# Shaping a minibinder for 6-carboxy-5,6,7,8-tetrahydropterin synthase

Our target is bacterial 6-carboxy-5,6,7,8-tetrahydropterin synthase.

Target sequence: MVYVTRREIFSASHRLFNPNLSEEENNSLFGKCNNPNGHGHNYTLEVTICGEVNPKTGYLIDLKLLKQIIIDNVINKVDHKNLNLDVDFLAGKIPTAENIAIAVWDELENKIPNGKLYSIRLLETENNYIEYKGKNV

Starting binder: HHYRYRDSRGYRRLSREEQEAVDYLYEKYYRRLKEYGFPNASDIQIFIYVKGKLRNNPEKFYKELLQ

A model of the two together, with the target as the first chain:
């Protein structure tokens, strides 16, 4: 079993806001993250694939192909966007790091041509990450 | 109300049942999103948002529509 990780970076803005709650409740729950003008992060996305080495090629997955899959299905849709309003696969969700990681998993899971999706890590800062390994972990 | 989203390709591709649910959700969430959420959101952005809500939890909102 081999694990291959590809890292990509994107910049996006978001607001943590639940439309089912009052303004007062949103301020209490989300504090500064509820700023009505939003705020931004430079996100780091790590996509990990697992599987076996193909003896004909000597690799699990072509890293250029993996890069292109991540760019086309995720990065081009989120980079320089408002995550609340401009990203279809996040529409209707509160764009927390947790919900973004889960949604990215759902976008990529069935697009991996060799091996399988093992984990999504998402960093909003250098100090913290959210890791999602799918529903059955 | 602002109904320009109904002219969009995204709306016209929906089934009649889905259109009714989206129209219900658009009315329900319009003020919440415009007044307290995103005052500069377009009608299309609000439509996309509520279509996402329906996609994320369809059983909940179809039950609400029948009430």
């Amino acid at each position: 079993m081999v694990y291959v990780t590809r890292r990509e970076i994107f910049s996006a803005s978001h607001r943590l806001f639940n439309p089912n709650l009052s303004e007062e409740e949103n301020n209490s729950l989300f504090g500064k993250c509820n700023n009505p003008n939003g705020h931004g992060h430079n996100y780091t996305l790590e996509v990990t694939i697992c599987g076996e080495v193909n003896p004909k090629t000597g690799y699990l997955i072509d890293l250029k192909l993996l890069k292109q899959i991540i760019i086309d299905n995720v990065i081009n849709k989120v980079d320089h966007k408002n995550l609340n309003l401009d990203v279809d696969f996040l529409a209707g969700k509160i764009p927390t790091a947790e919900n973004i990681a889960i949604a990215v998993w759902d976008e990529l899971e069935n697009k991996i041509p060799n091996g399988k999706l093992y984990s999504i890590r998402l960093l909003e800062t250098e100090n913290n990450y959210i890791e999602y390994k799918g529903k059955n972990v | 109300h602002h109904y320009r989203y109904r002219d969009s390709r995204g709306y016209r591709r929906l089934s009649r049942e889905e259109q009714e649910a989206v129209d219900y959700l658009y009315e329900k969430y319009y003020r919440r999103l415009k007044e307290y959420g995103f005052p500069n959101a377009s009608d299309i952005q609000i439509f996309i948002y509520v279509k996402g809500k329906l996609r994320n939890n369809p059983e909940k909102f179809y039950k609400e529509l029948l009430q």

Every structure and every shift in binding here is a computed prediction that no measurement has confirmed.

## The end of helix 2

We begin with Gly37→Ala in the binder, which is predicted to destabilize the complex severely. Gly37 ends helix 2, and its backbone hydrogen-bonds to target Arg15. With alanine, the binder cannot be placed reliably. Glycine adopts backbone angles that strain other residues, and this turn may need them.

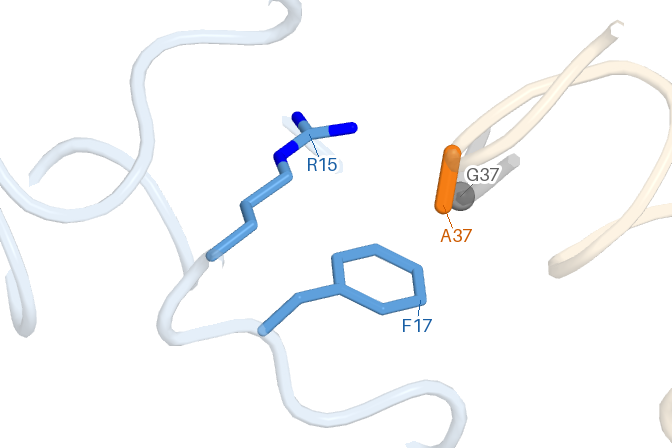
Gly37→Ala near target Arg15 and Phe17, with the old residue in gray, the new in orange and the target in blue. The close-ups each come from a single predicted structure, whose polar contacts are dashed; the discussion ignores those that don't recur across predictions.

Next door, Tyr36→Glu is expected to make a stronger binder, and this variant becomes the running best. The tyrosine rests against target Phe17 and Glu23; glutamate gives up that packing but keeps the backbone hydrogen bond to target Arg15. Meanwhile, binder Arg32 moves its hydrogen bond from target Asn20 to the backbone of Leu21, and binder Leu33 settles against target Pro19. The benefit may come from this rearrangement more than from the glutamate itself.

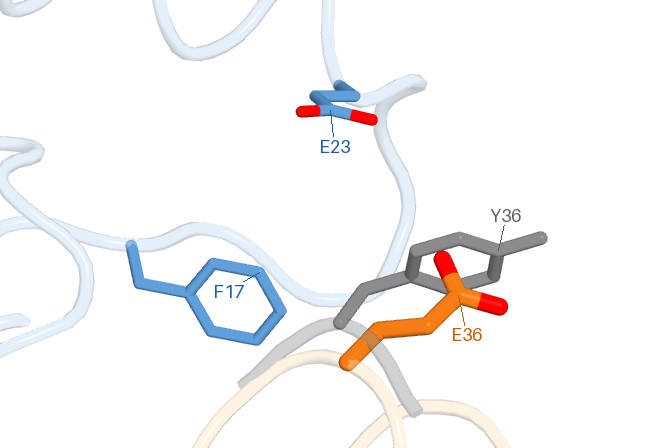
Tyr36→Glu beside target Phe17 and Glu23.

## The faces of helices 2 and 3

With Glu36 carried forward, we try Leu33→Met/Tyr49→Leu, which is predicted to be very harmful. Leu33 in helix 2 touches target Pro19, and Tyr49 in helix 3 lies against target Gly92; the variant has no dependable binding mode. Glycine leaves its backbone exposed, and a flat ring may cover it better than leucine, though either mutation could be responsible.

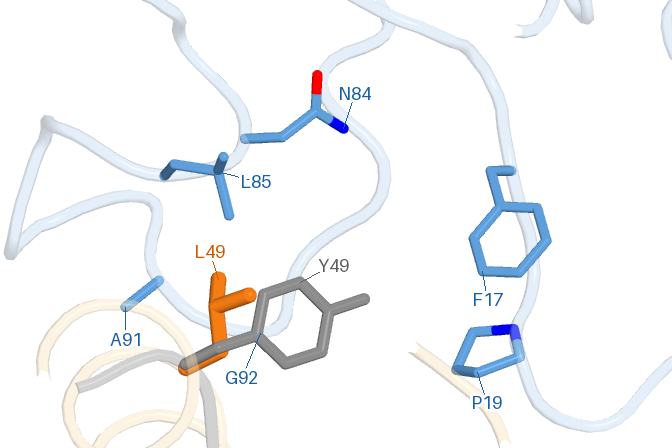
Tyr49→Leu, overlaid on the earlier design's pose, with target residues including Pro19 and Gly92.

Glu36→Ser/Tyr49→Leu is expected to give a much weaker binder. No clear complex forms, so we cannot follow the backbone bond from position 36 to target Arg15, or the contact from position 49 to target Gly92. Leu49 is the common suspect in these two variants, but serine, a poor helix former, may contribute.

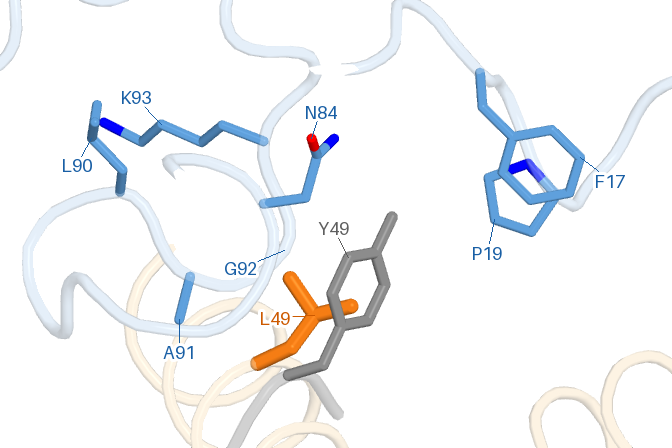
Tyr49→Leu, superimposed on the earlier design's pose, near target Ala91, Gly92 and Lys93.

Now we revisit Gly37→Ala, this time next to Glu36, and it is again predicted to be very harmful. Where glycine offers its backbone to target Arg15, alanine leaves the docking uncertain. The same result beside two different neighbors suggests a requirement of the turn itself.

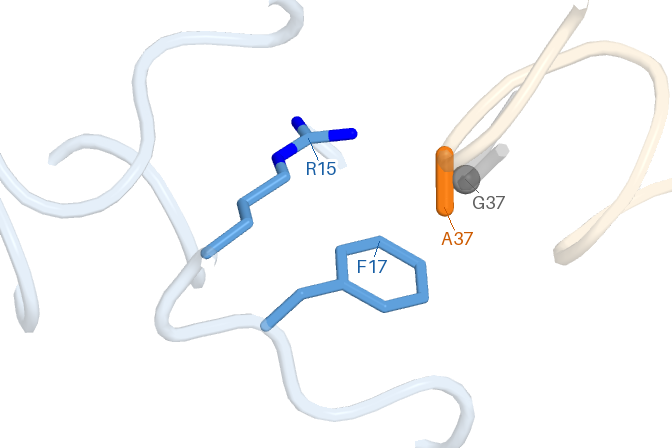
Gly37→Ala with target Arg15 and Phe17.

Over on helix 3, Asn56→Gln is predicted to destabilize the complex. Asparagine hydrogen-bonds to the backbone of target Ala91 and leans on Lys93. Glutamine, one carbon longer, keeps both interactions and also bonds to the backbone of target Gly92. The contacts do not explain the loss, so an added hydrogen bond is no guarantee.

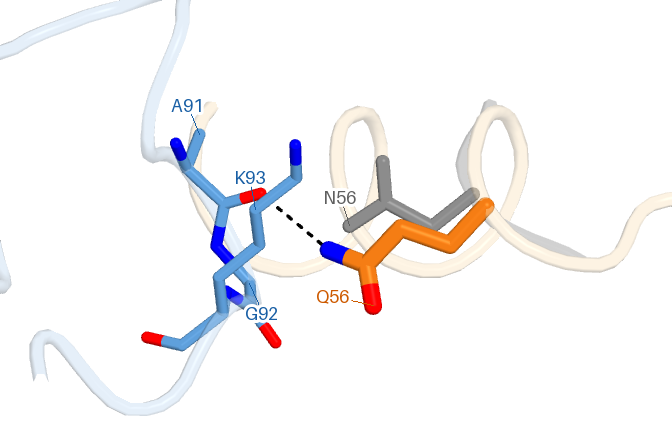
Asn56→Gln beside target Ala91, Gly92 and Lys93.

On the same helix, Ile48→Tyr/Arg55→Met is expected to yield a far weaker binder. Ile48 only grazes target Asp88 and Ala91, whereas Arg55 forms a salt bridge with Asp88 and hydrogen-bonds to its backbone. The variant finds no convincing position. Methionine cannot replace that polar chemistry, which is a plausible cause, although the bulky tyrosine could also interfere.

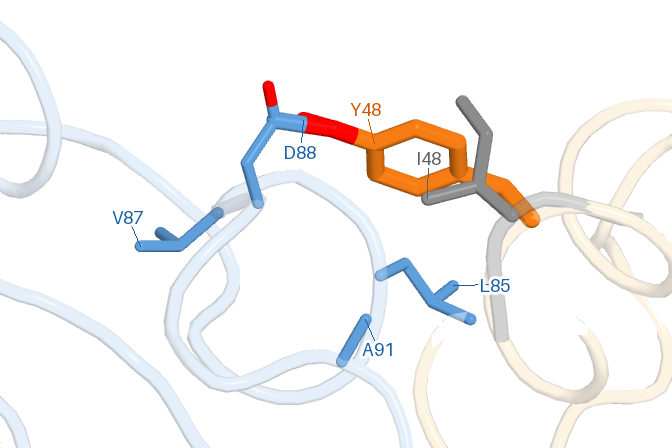
Ile48→Tyr near target Leu85, Val87, Asp88 and Ala91.

Back on helix 2, Arg32→Met is predicted to destabilize the complex greatly. Arginine lies along target Pro19 and donates a hydrogen bond to the backbone of Leu21. Methionine offers a long, flexible chain with neither charge nor donor, which may be why the binder loses its defined placement.

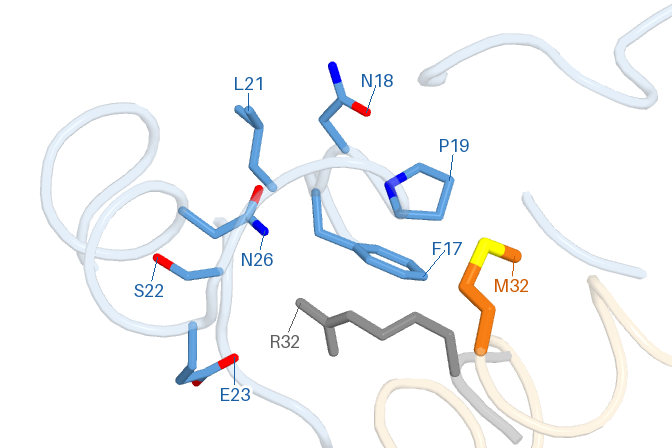
Arg32→Met with target residues including Phe17, Pro19 and Leu21.

What about Arg32→Lys/Gly37→Ala/Ile48→Arg? This combination is predicted to be very harmful. The original residues meet the target at Pro19 and Leu21, at Arg15, and lightly at Asp88 and Ala91, respectively; the new arrangement is too uncertain to read. Ala37 alone could account for that, so we learn little about the other two.

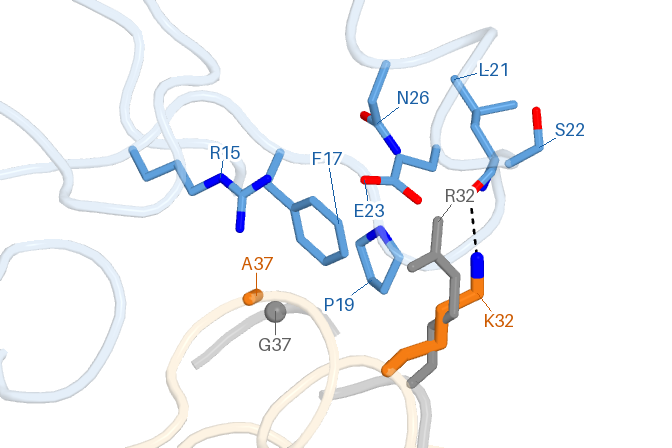
Arg32→Lys/Gly37→Ala near target Arg15, Phe17, Pro19 and Leu21.

With Gly52→Gln, in helix 3, we expect a much weaker binder. Gly52 just brushes target Ala91 and Gly92, and the glutamine variant has no settled fit. Perhaps the helix passes too close to this target loop to leave room for a long side chain.

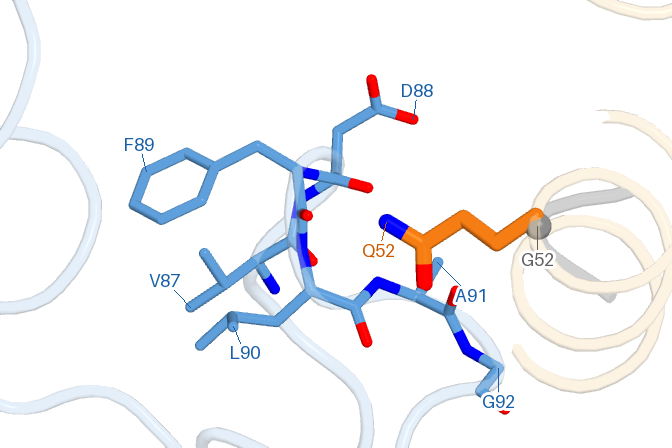
Gly52→Gln, laid onto the earlier design's pose, beside target Val87 through Gly92.

## Around target Phe17 and Pro19

Our running best still carries only Tyr36→Glu. Adding Arg32→Leu is predicted to be very harmful. Arginine's contacts with target Pro19 and Leu21 give way to an unresolved interface. Leucine, like methionine, cannot donate a side-chain hydrogen bond, which suggests that hydrophobic packing alone is insufficient here.

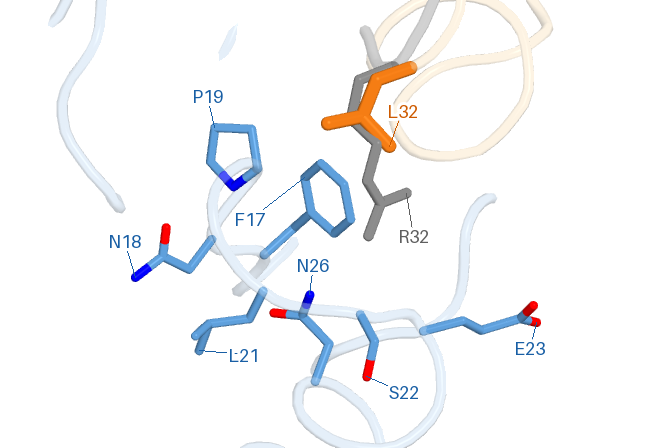
Arg32→Leu with target residues including Pro19, Leu21 and Glu23.

Next comes Glu36→Gly/Phe38→Met, predicted to destabilize the complex sharply. Glu36 bonds through its backbone to target Arg15, while Phe38, in the loop after helix 2, nestles among target Arg15, Phe17, Asn84 and Leu85. No trustworthy complex emerges. Glycine may loosen the helix, and methionine may fill the ring's space poorly; we cannot separate the two.

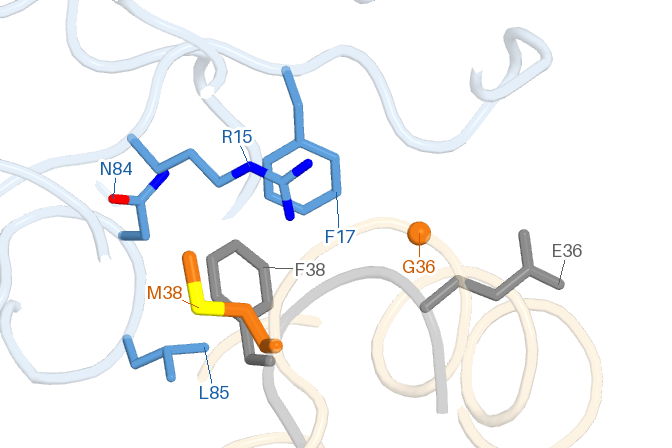
Glu36→Gly/Phe38→Met near target Arg15, Phe17, Asn84 and Leu85.

The Tyr49→Ile variant is expected to be a far weaker binder. Without the ring against target Gly92, its position becomes unclear. This time the mutation stands alone, and together with both Leu49 variants it suggests that a branched aliphatic chain is a poor substitute for tyrosine here.

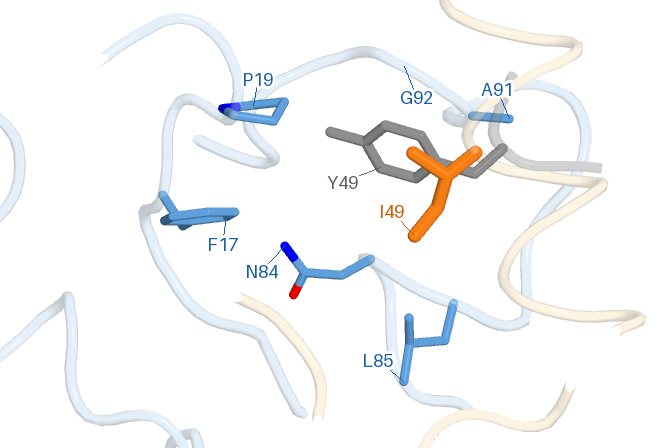
Tyr49→Ile with target residues including Pro19, Leu85 and Gly92.

Taken alone, Phe38→Leu is predicted to be very harmful. Phenylalanine spans two target loops, touching Arg15 and Phe17 on one and Asn84 and Leu85 on the other. Leucine gives no reliable docking. As with Met38, the residue stays hydrophobic, so the ring's breadth and flatness probably matter.

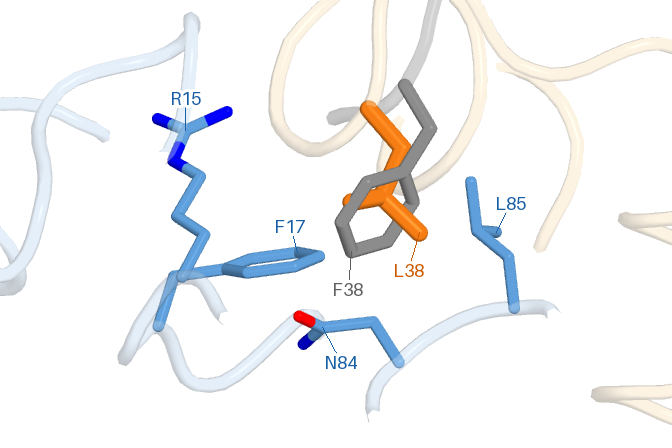
Phe38→Leu among target Arg15, Phe17, Asn84 and Leu85.

## The rim of the interface

Now take Arg32→Lys/Lys53→Met/Asn56→Gln. It is predicted to stabilize the complex, and all three mutations join the running best. Lys32 keeps the positive charge, the contact with target Pro19 and the bond to the Leu21 backbone, and it also reaches target Phe17. In helix 3, position 53 trades target Gly92 for Pro19, a reasonable partner for methionine. Gln56 again adds a bond to the target's Gly92 backbone while holding Ala91 and Lys93.

Elsewhere, binder Leu33 leaves target Pro19, and binder Glu36 comes up against target Glu23, a like charge. We cannot credit any one mutation, particularly as Gln56 alone is predicted to be harmful.

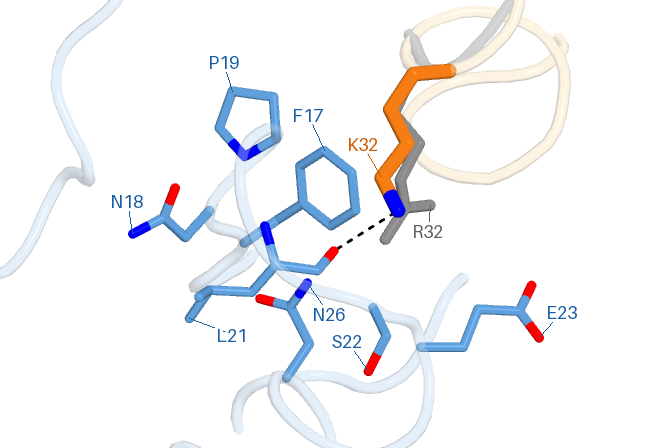
Arg32→Lys with target residues including Phe17, Pro19 and Leu21.

From there, Tyr29→Trp/Leu33→Phe/Glu36→Gln, all in helix 2, is expected to produce a much weaker binder. Tyr29 touches target Pro19 and Asn20 and hydrogen-bonds to the latter; tryptophan retains only Pro19. Leu33 skims target Phe17 and Pro19, whereas phenylalanine meets Leu85. Gln36 keeps the backbone bond to target Arg15 and removes the charge conflict, but loses glutamate's packing against target Phe17 and Glu23.

Binder Lys32 gains a bond to the target's Pro19 backbone but leaves Phe17, and binder Met53 leaves Pro19. The losses along this target loop may outweigh the gains.

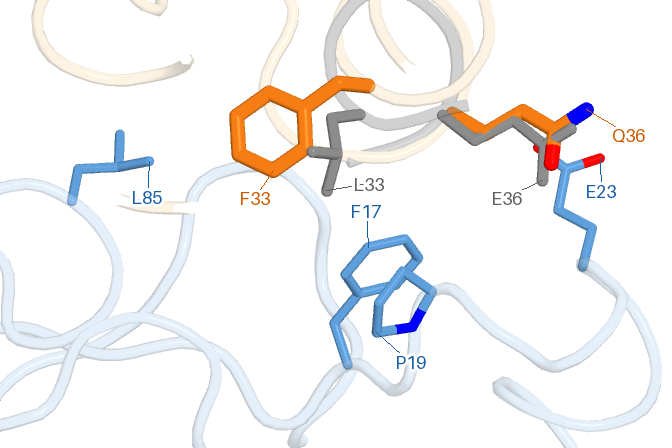
Leu33→Phe/Glu36→Gln near target Phe17, Pro19, Glu23 and Leu85.

Returning to the running best, we try Ile48→Asn/Asn57→Glu, which is predicted to be helpful, and we keep both. Ile48 has glancing contacts with target Asp88 and Ala91, and asparagine only with Ala91. Position 57, in the loop after helix 3, has no lasting contact before or after, and binder Met53 loses target Pro19. These contacts do not explain the gain.

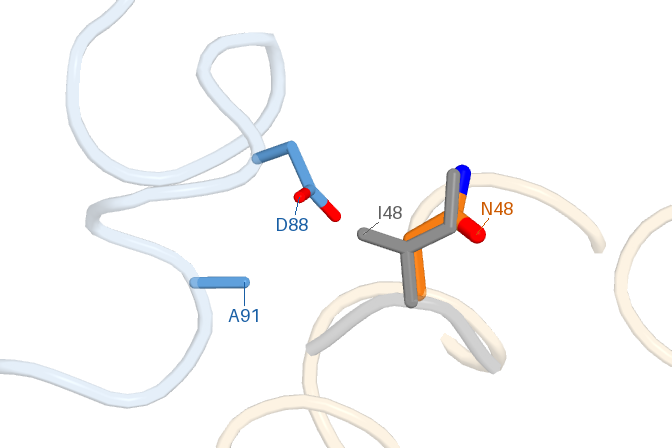
Ile48→Asn beside target Asp88 and Ala91.

## The whole interface

That variant is our best overall. It carries Arg32→Lys/Tyr36→Glu/Ile48→Asn/Lys53→Met/Asn56→Gln/Asn57→Glu, has a confidently modelled interface, and is expected to be a much stronger binder than the start.

Final binder: HHYRYRDSRGYRRLSREEQEAVDYLYEKYYRKLKEEGFPNASDIQIFNYVKGMLRQEPEKFYKELLQ

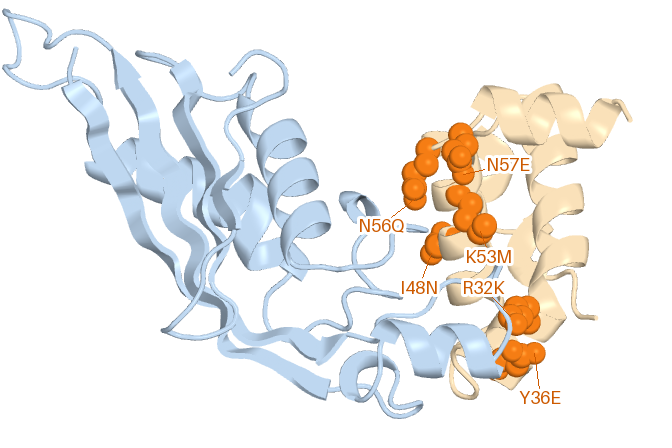
The final complex, with the target in pale blue, the binder in pale orange and side chains that differ from the start as orange spheres.

So what does this target want? Along its loop from Arg15 to Leu21, the predictions favor binder Tyr29 against Pro19 and Asn20, and a positively charged donor, lysine or arginine, at binder position 32 for the Leu21 backbone. Binder positions 36 and 37 hold target Arg15 through their backbones, with glutamate preferred to tyrosine at 36 and glycine to alanine at 37. The aromatic ring of binder Phe38 bridges to the second target loop.

There, the favored design keeps binder Ala41 and Gln45 against target Leu85, with Gln45 bonding to Asp86, although neither is varied here. It sets binder Tyr49 on target Gly92, keeps position 52 tiny, pairs binder Arg55 with target Asp88, and offers an amide at 56 to the target backbone around Ala91.

The predictions argue against purely hydrophobic chains at binder position 32, aliphatic replacements for the rings at 38 and 49, and added bulk at either interface glycine, even where the existing contact looks slight.